Editing a minibinder against a carbohydrate kinase

The target is a carbohydrate kinase from Micrococcales, possibly a single domain of the enzyme. Its site combines a helical face with a neighboring strand and loops, and offers both aromatic and charged side chains. The binder has 79 residues and meets the site with two helices.

Target sequence: MTTLVIGEALIDIVATPDAPDRYAPGGAPANVALGLGRLGDEVALLTDLGNDFHGGFVLSHLRASNVTVHASPQGATSTARATLSADGSAEYDFHLRWNPDPTPVKDERWEALHIGSIAAFLSPGAATIDDLLDDHRASTRLVTFDPNIRPTIIGGHAAALARFEELAARVDVLKLSDVDADWLYPDLAEEAQVDRLLGLGPDLVAMTRGGEGAILATASARVRVASARVDVADTIGAGDTFMVSLIHDLHAATSAVSDLGIAELTSLGDMASALAGITVGRIGADLPWAADLTN

Starting binder: MSPEELAERAEELMEEIDEIQEEAKELAEEFAEAAAEVGQTDPELHRRATSIVNMLGQFIENLQQLKEKMQEFKERVEE

Computed backbone of the complex, before any changes:
Amino acid sequence: MTTLVIGEALIDIVATPDAPDRYAPGGAPANVALGLGRLGDEVALLTDLGNDFHGGFVLSHLRASNVTVHASPQGATSTARATLSADGSAEYDFHLRWNPDPTPVKDERWEALHIGSIAAFLSPGAATIDDLLDDHRASTRLVTFDPNIRPTIIGGHAAALARFEELAARVDVLKLSDVDADWLYPDLAEEAQVDRLLGLGPDLVAMTRGGEGAILATASARVRVASARVDVADTIGAGDTFMVSLIHDLHAATSAVSDLGIAELTSLGDMASALAGITVGRIGADLPWAADLTN
Amino acid sequence: MSPEELAERAEELMEEIDEIQEEAKELAEEFAEAAAEVGQTDPELHRRATSIVNMLGQFIENLQQLKEKMQEFKERVEE
């Protein structure tokens, strides 16, 4: 097993008046694992799924994309329910459980680790992430983090900021959206946000900016890349696809992340934007397969 | 048919649905394994198998909603 992703997997439920609910597997870490599997990486997901039909749906979905799933059923699979009103507004209801059993993965050697999202902040499983970093950080070549901030879930701003900064100091690559950055540091301009984030310790910061593209920065180089020019069908999973592209390319590279210059950062960002463009051209979190990348 | 007779019929139907859900789950697992096996060597077959996995997952969830509605009906009758 070469890449371990640690984080939540869940069922997204869309409920509308007078129609059956729609169900889809989700969770940003689960999407990252799925995308890596679709690109042909050896990937495992450490997650928390129930022994229920929701869990079975998520499990089958991930396995179809070559993800090895470690989940020890101990209750109900997490759900994120969006109830749509006739006026187009949505109410959200989350039933989350995050207490993974690290036993299957804790004594393995991992070439890459990916952490983030709700799992990084939600007890008790947030402590499992800390334990795995304590055990594996020194021996793992690539550690990546995407906070994927969900303000309504992760508690108060001061505590969440402190937790975020603690984790960011322990990773090699930090990827986040401009929305995440604005939430974390509302009083800083964009360039100052990037400077702050690099100052926390990661060798690479990637800030995605939706249709404005992305910024990729190290201590010695900073580039801006454009978003892919595609007809947008659905933006779900775009950020996760961007993260997948970064992990895939950096895992394959032999150079240290800190040594990436302007040309390498531009190539990295252009590829990540191109992959995200494929995902946004599709309905749902339908991340690209390796075959989708051939001309 | 009386509400009491419908509640008994609903209970029998829910048992049949349980069996269908389990068979559909097993089939979804088999198609997921097939999708993983073909991977990138047959992209069209891979996409077809993945589509079936997702359709079976949605089918199972819809059957679960139906069972919940029938259970609510049965409980109301028995109050």

All structures here, and all verdicts on whether an edit helps, harms or preserves binding, come from computation rather than measurement. Each candidate is built from and compared with the reference, the best design so far. Edited positions always belong to the binder.

Asn54, on the second helix, hydrogen-bonds to target His61. Can Asn54→Phe be regarded as beneficial?

Prediction: No, it is inconsequential. The ring rests against target Pro25 and Phe57, and this nonpolar contact may simply offset the lost hydrogen bond. The starting design remains the reference.

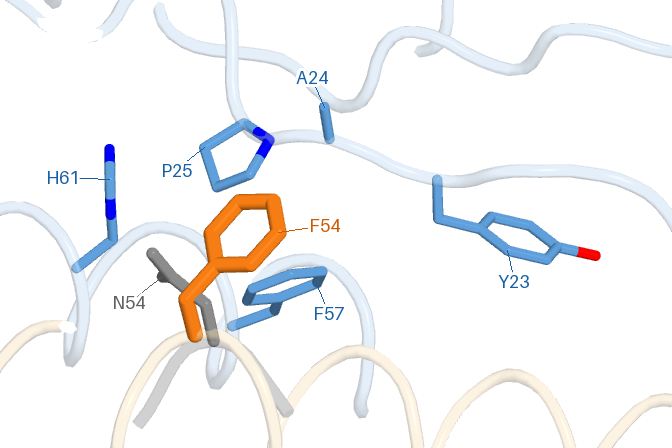
Asn54→Phe near target Pro25, Phe57 and His61, with the old side chain gray, the new one orange and target residues blue. The close-ups each come from a single predicted structure, whose polar contacts are dashed; the discussion ignores those that don't recur across predictions.

Further along that helix, Glu61 lies against target Tyr23 and Phe57 and hydrogen-bonds to target His54, while Gln65 touches target Asp21. Is there any binding benefit from Glu61→Met + Gln65→Arg?

Prediction: No benefit, no harm. Methionine fits against target Tyr23, Phe53 and His54, and arginine forms a salt bridge with target Asp21. These gains perhaps only repay the glutamate's hydrogen bond. Neither edit is kept.

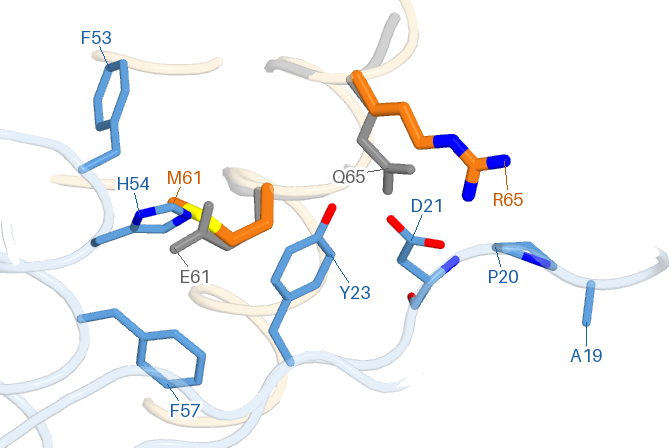
Glu61→Met + Gln65→Arg with target Asp21, Tyr23, Phe53 and His54.

Ala32, on the first helix, sits against target Ser60, Arg63 and Ala64. Is the Ala32→Lys variant the better binder?

Prediction: No, it is far worse, and no reliable complex emerges. A long, positive side chain probably lacks room where the helices meet, and target Arg63 may repel it.

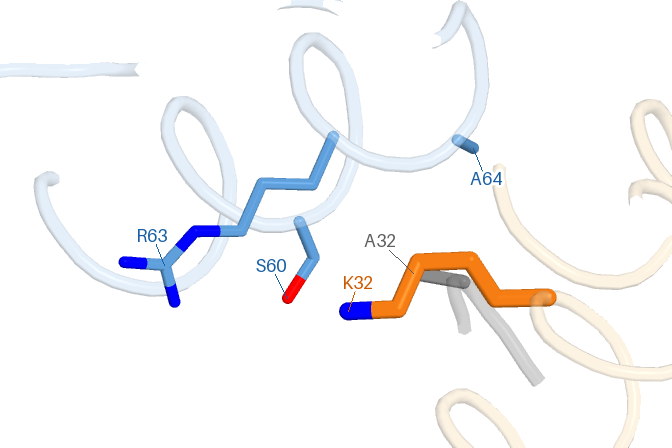
Ala32→Lys beside target Ser60, Arg63 and Ala64.

Ala35, on the first helix, contacts target Ala64, and Gly57, on the second, grazes target Phe57. Would one expect Ala35→Gly + Gly57→His to bind less well than the reference?

Prediction: Yes, much weaker binding is anticipated, with no trustworthy placement of the binder. Glycine removes a contacting methyl group and tends to loosen helices, while histidine adds bulk. Either could be responsible.

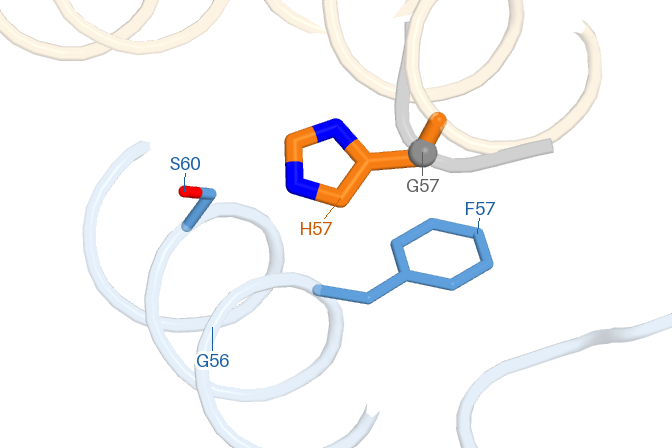
Gly57→His near target Gly56, Phe57 and Ser60.

Asn54 still bonds to target His61, Gly57 skims target Phe57, and Gln65 meets target Asp21. Would skipping Asn54→Phe + Gly57→His + Gln65→Arg mean missing a better binder?

Prediction: Yes, it binds better, and becomes the reference. Phe54 lies on target Phe57. His57 nestles against target Gly56, Phe57 and Ser60, hydrogen-bonding to the serine. Arg65 pairs with target Asp21, though it also nears the like-charged target Arg81. Histidine plausibly fills space that glycine left empty, but no edit can take sole credit. Its acceptance here shifts suspicion for the previous loss toward Ala35→Gly.

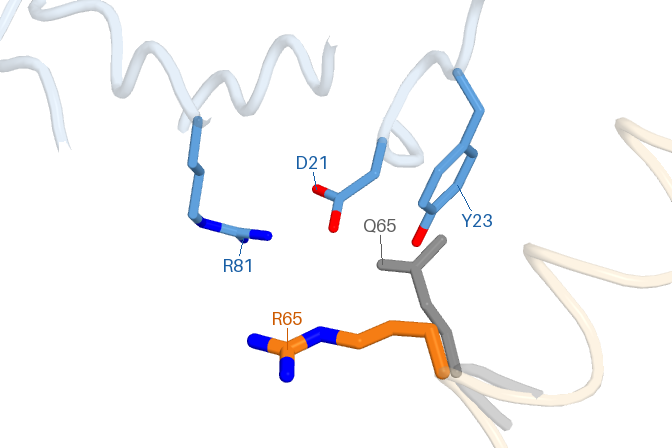
Gln65→Arg with target Asp21, Tyr23 and Arg81.

Ala36, on the first helix, only brushes target Arg63, Ala64 and Asn66, while Phe54 rests on target Phe57. Where does Ala36→Gly + Phe54→Leu stand?

Prediction: Far behind the reference, without a dependable binding arrangement. Glycine may again weaken the helix, and leucine gives up ring-to-ring contact. Their effects cannot be separated.

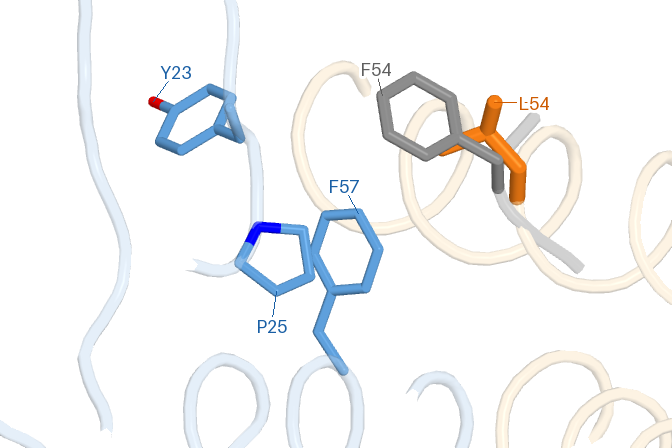
Phe54→Leu near target Tyr23, Pro25 and Phe57.

Ala36 retains its light contacts. Glu61 now lies against target Tyr23 and Phe53 and hydrogen-bonds to target His54, and Arg65 pairs with target Asp21. Can Ala36→Met + Glu61→Pro + Arg65→Ile be considered beneficial?

Prediction: No, it is detrimental. Met36 reaches target Arg63, Pro61 stays on target Tyr23 and Phe53, and Ile65 touches target Asp21, but the hydrogen bonds to target His54 and the salt bridge disappear. The binder shifts, and its first helix loses contacts with target Phe53, Ser60 and Ala64. Proline may also distort the second helix.

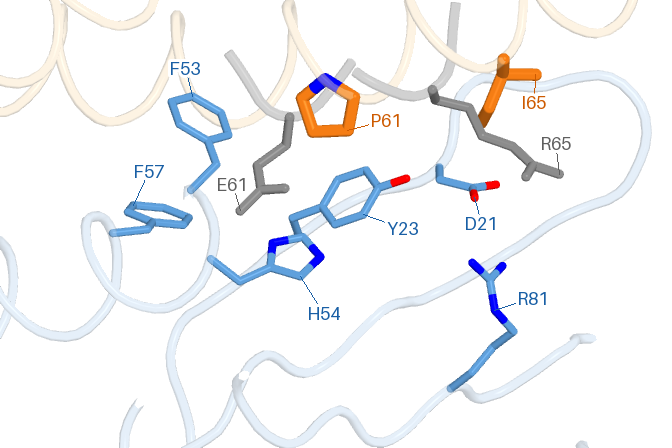
Glu61→Pro + Arg65→Ile with target Asp21, Tyr23, Phe53 and His54.

Thr50, on the second helix, scarcely reaches target Ala64. Does Thr50→Ile bring any binding benefit?

Prediction: None, it is a large liability. Isoleucine contacts target Ala64 and Trp289, and binder Arg47 gains a salt bridge to target Asp292 while approaching the positive target Arg282. The contacts do not readily explain so large a loss, though isoleucine's branched bulk may fit poorly.

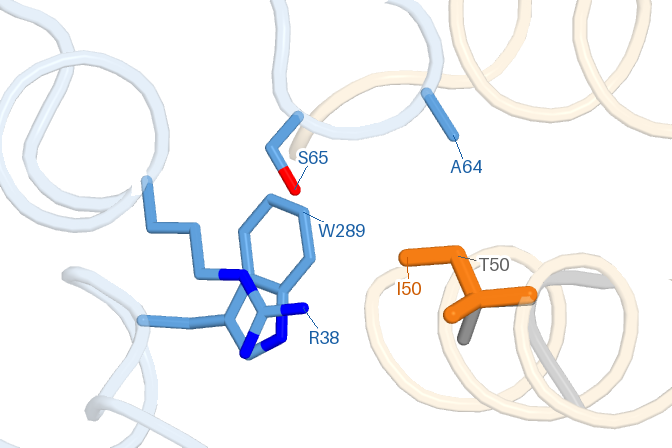
Thr50→Ile near target Arg38, Ala64, Ser65 and Trp289.

Ala32 sits against target Ser60 and Ala64, and Arg47, on the second helix, lightly touches target Asp292. Is Ala32→Leu + Arg47→Lys the better binder?

Prediction: No, it is much worse, and no credible complex forms. Since lysine keeps the charge at position 47, crowding by Leu32 is the likelier cause. That would agree with Ala32→Lys, although leucine is not tested alone.

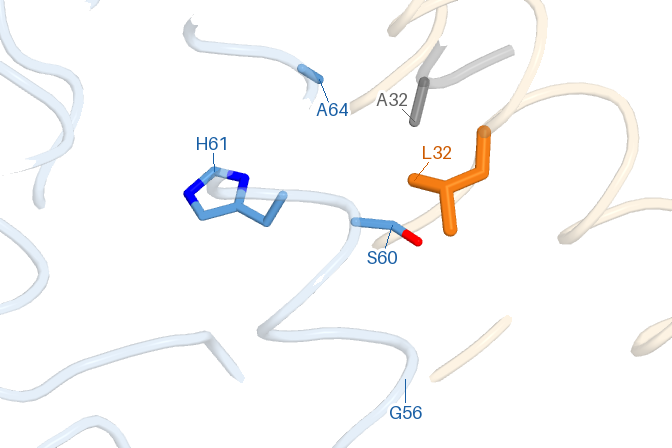
Ala32→Leu beside target Gly56, Ser60, His61 and Ala64.

Phe54 lies against target Phe57. Would one anticipate weaker binding from Phe54→Trp?

Prediction: No, comparable binding is anticipated. Tryptophan keeps that contact and extends to target Ala24 and Pro25. There seems to be room for a larger ring but little reward, so Phe54 stays.

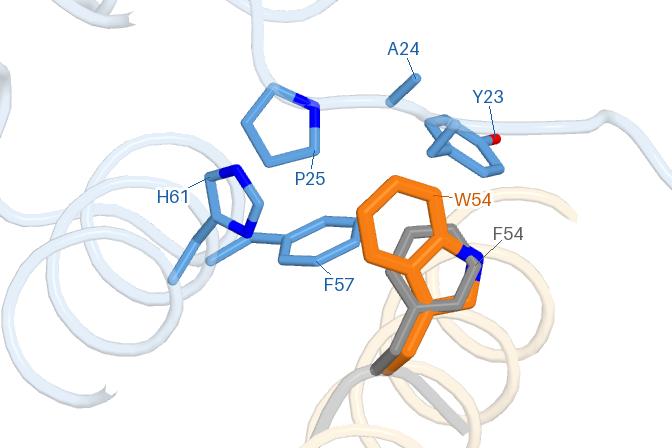
Phe54→Trp with target Ala24, Pro25 and Phe57.

Thr50 hardly touches target Ala64, while Glu61 contacts target Tyr23 and Phe53 and bonds to target His54. Would passing over Thr50→Met + Glu61→Met mean missing a better binder?

Prediction: Yes, it binds better, and both edits enter the reference. Met50 settles on target His61 and Ala64, and Met61 on target Tyr23 and His54. Binder Gln40 gains a hydrogen bond to the backbone of target Gly37 and a contact with target Trp289, while binder His57 loses its bond to target Ser60. Flexible, unbranched methionine may fit position 50 where isoleucine does not, but the gain belongs to the pair.

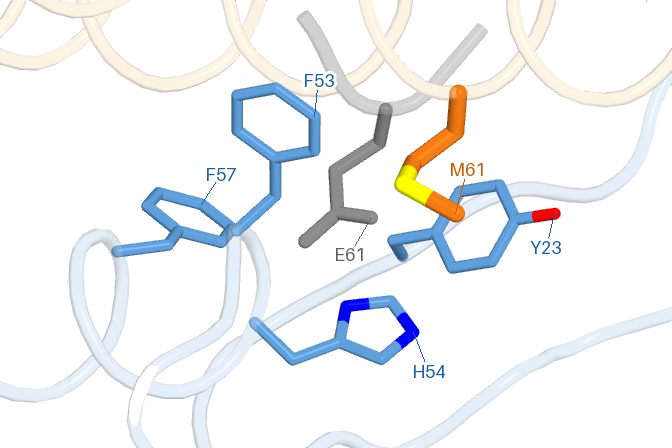
Glu61→Met with target Tyr23, Phe53, His54 and Phe57.

Met61 rests on target Tyr23 and His54. Where does Met61→Arg stand?

Prediction: Far behind the reference, with no convincing docked structure. Both glutamate and methionine are accommodated here, so polarity alone is an unlikely cause. Arginine's greater reach or positive charge probably suits this aromatic cluster poorly.

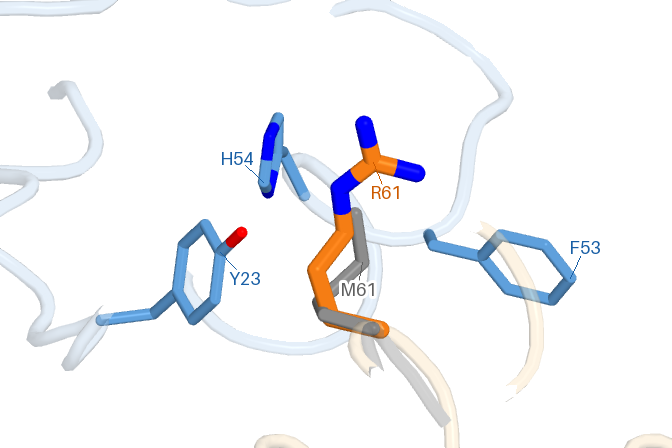
Met61→Arg near target Tyr23, Phe53 and His54.

Lys25, on the first helix, leans on target Phe53. Can Lys25→Val be regarded as beneficial?

Prediction: Yes, it is beneficial, and is carried forward. Valine keeps the contact, and binder Met61 now reaches the same ring. A compact, uncharged side chain likely makes a better nonpolar setting for target Phe53.

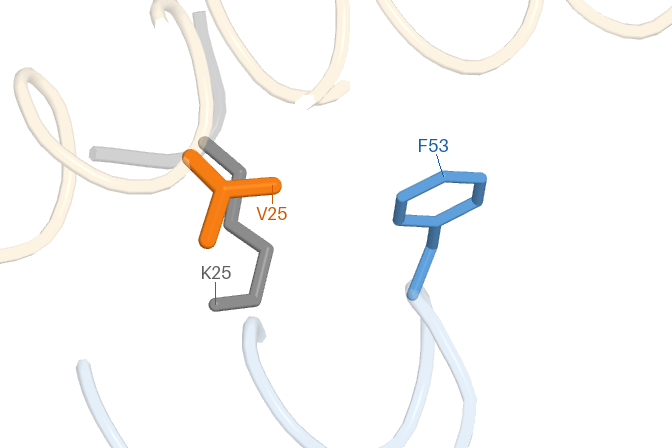
Lys25→Val beside target Phe53.

Ala49, on the second helix, has no lasting contact with the target. Is there any binding benefit from Ala49→Ile?

Prediction: Yes, there is a benefit, and Ile49 joins the reference. It makes no steady target contact either, although binder Pro43 now touches target Asp292. The contacts hardly explain the gain, which might come from firmer packing within the binder.

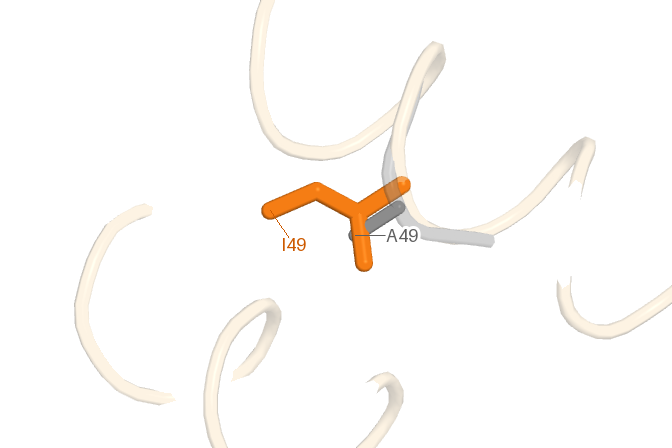
Ala49→Ile, with no target residue close enough to be drawn.

Gln40, on the first helix, hydrogen-bonds to the backbone of target Gly37 and touches target Trp289. Is Gln40→Tyr the better binder?

Prediction: No, it is comparable. Tyrosine preserves both interactions, adds contacts with target Arg38, Gly40 and Asn66, and hydrogen-bonds to that asparagine. Why these bring no gain is unclear. Gln40 stays.

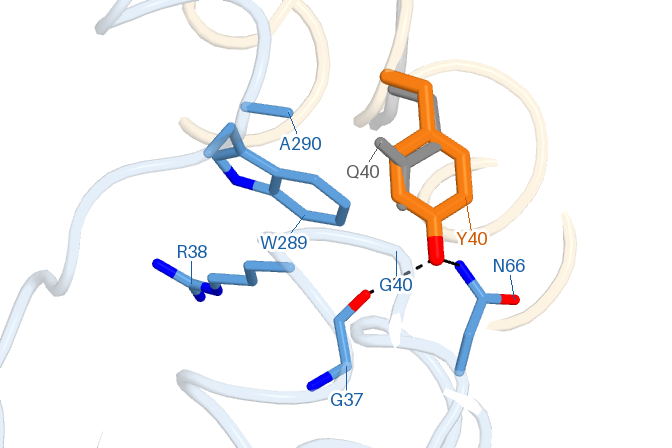
Gln40→Tyr with target Gly37, Arg38, Gly40, Asn66 and Trp289.

The best design overall carries Lys25→Val + Ala49→Ile + Thr50→Met + Asn54→Phe + Gly57→His + Glu61→Met + Gln65→Arg. It is predicted to bind far better than the start, through a confidently modelled interface.

Final binder: MSPEELAERAEELMEEIDEIQEEAVELAEEFAEAAAEVGQTDPELHRRIMSIVFMLHQFIMNLQRLKEKMQEFKERVEE

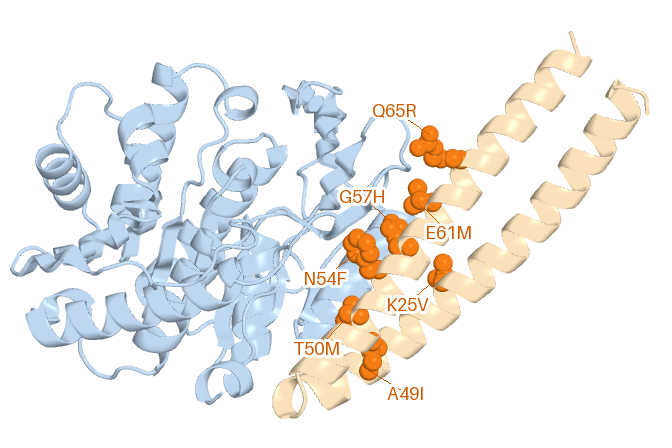
The final complex, with the target pale blue, the binder pale orange and side chains that differ from the start as orange spheres.

The predictions favor covering the target's aromatic patch of Tyr23, Phe53, His54 and Phe57 with mostly nonpolar side chains and rings. The binder supplies valine at 25, phenylalanine or tryptophan at 54, histidine at 57 and methionine at 61, supported by its unedited Gln21, Val53, Gln58, Ile60 and Gln64. In the final model, binder His57 hydrogen-bonds to target His54. Favored combinations also place methionine at 50 against target His61 and Ala64, and arginine at 65 opposite target Asp21. At the other end, binder Gln40, Pro43 and His46 gather around target Trp289, binder Arg47 pairs with target Asp286, and isoleucine at 49 appears to help indirectly.

The predictions also favor keeping alanine at binder position 32, where the helices approach closely, and avoiding isoleucine at 50 and arginine at 61. Glycine at 35 or 36 and proline at 61 are suspect, though seen only alongside other edits. Extra contacts alone, as at 40 and 54, do not ensure better predicted binding.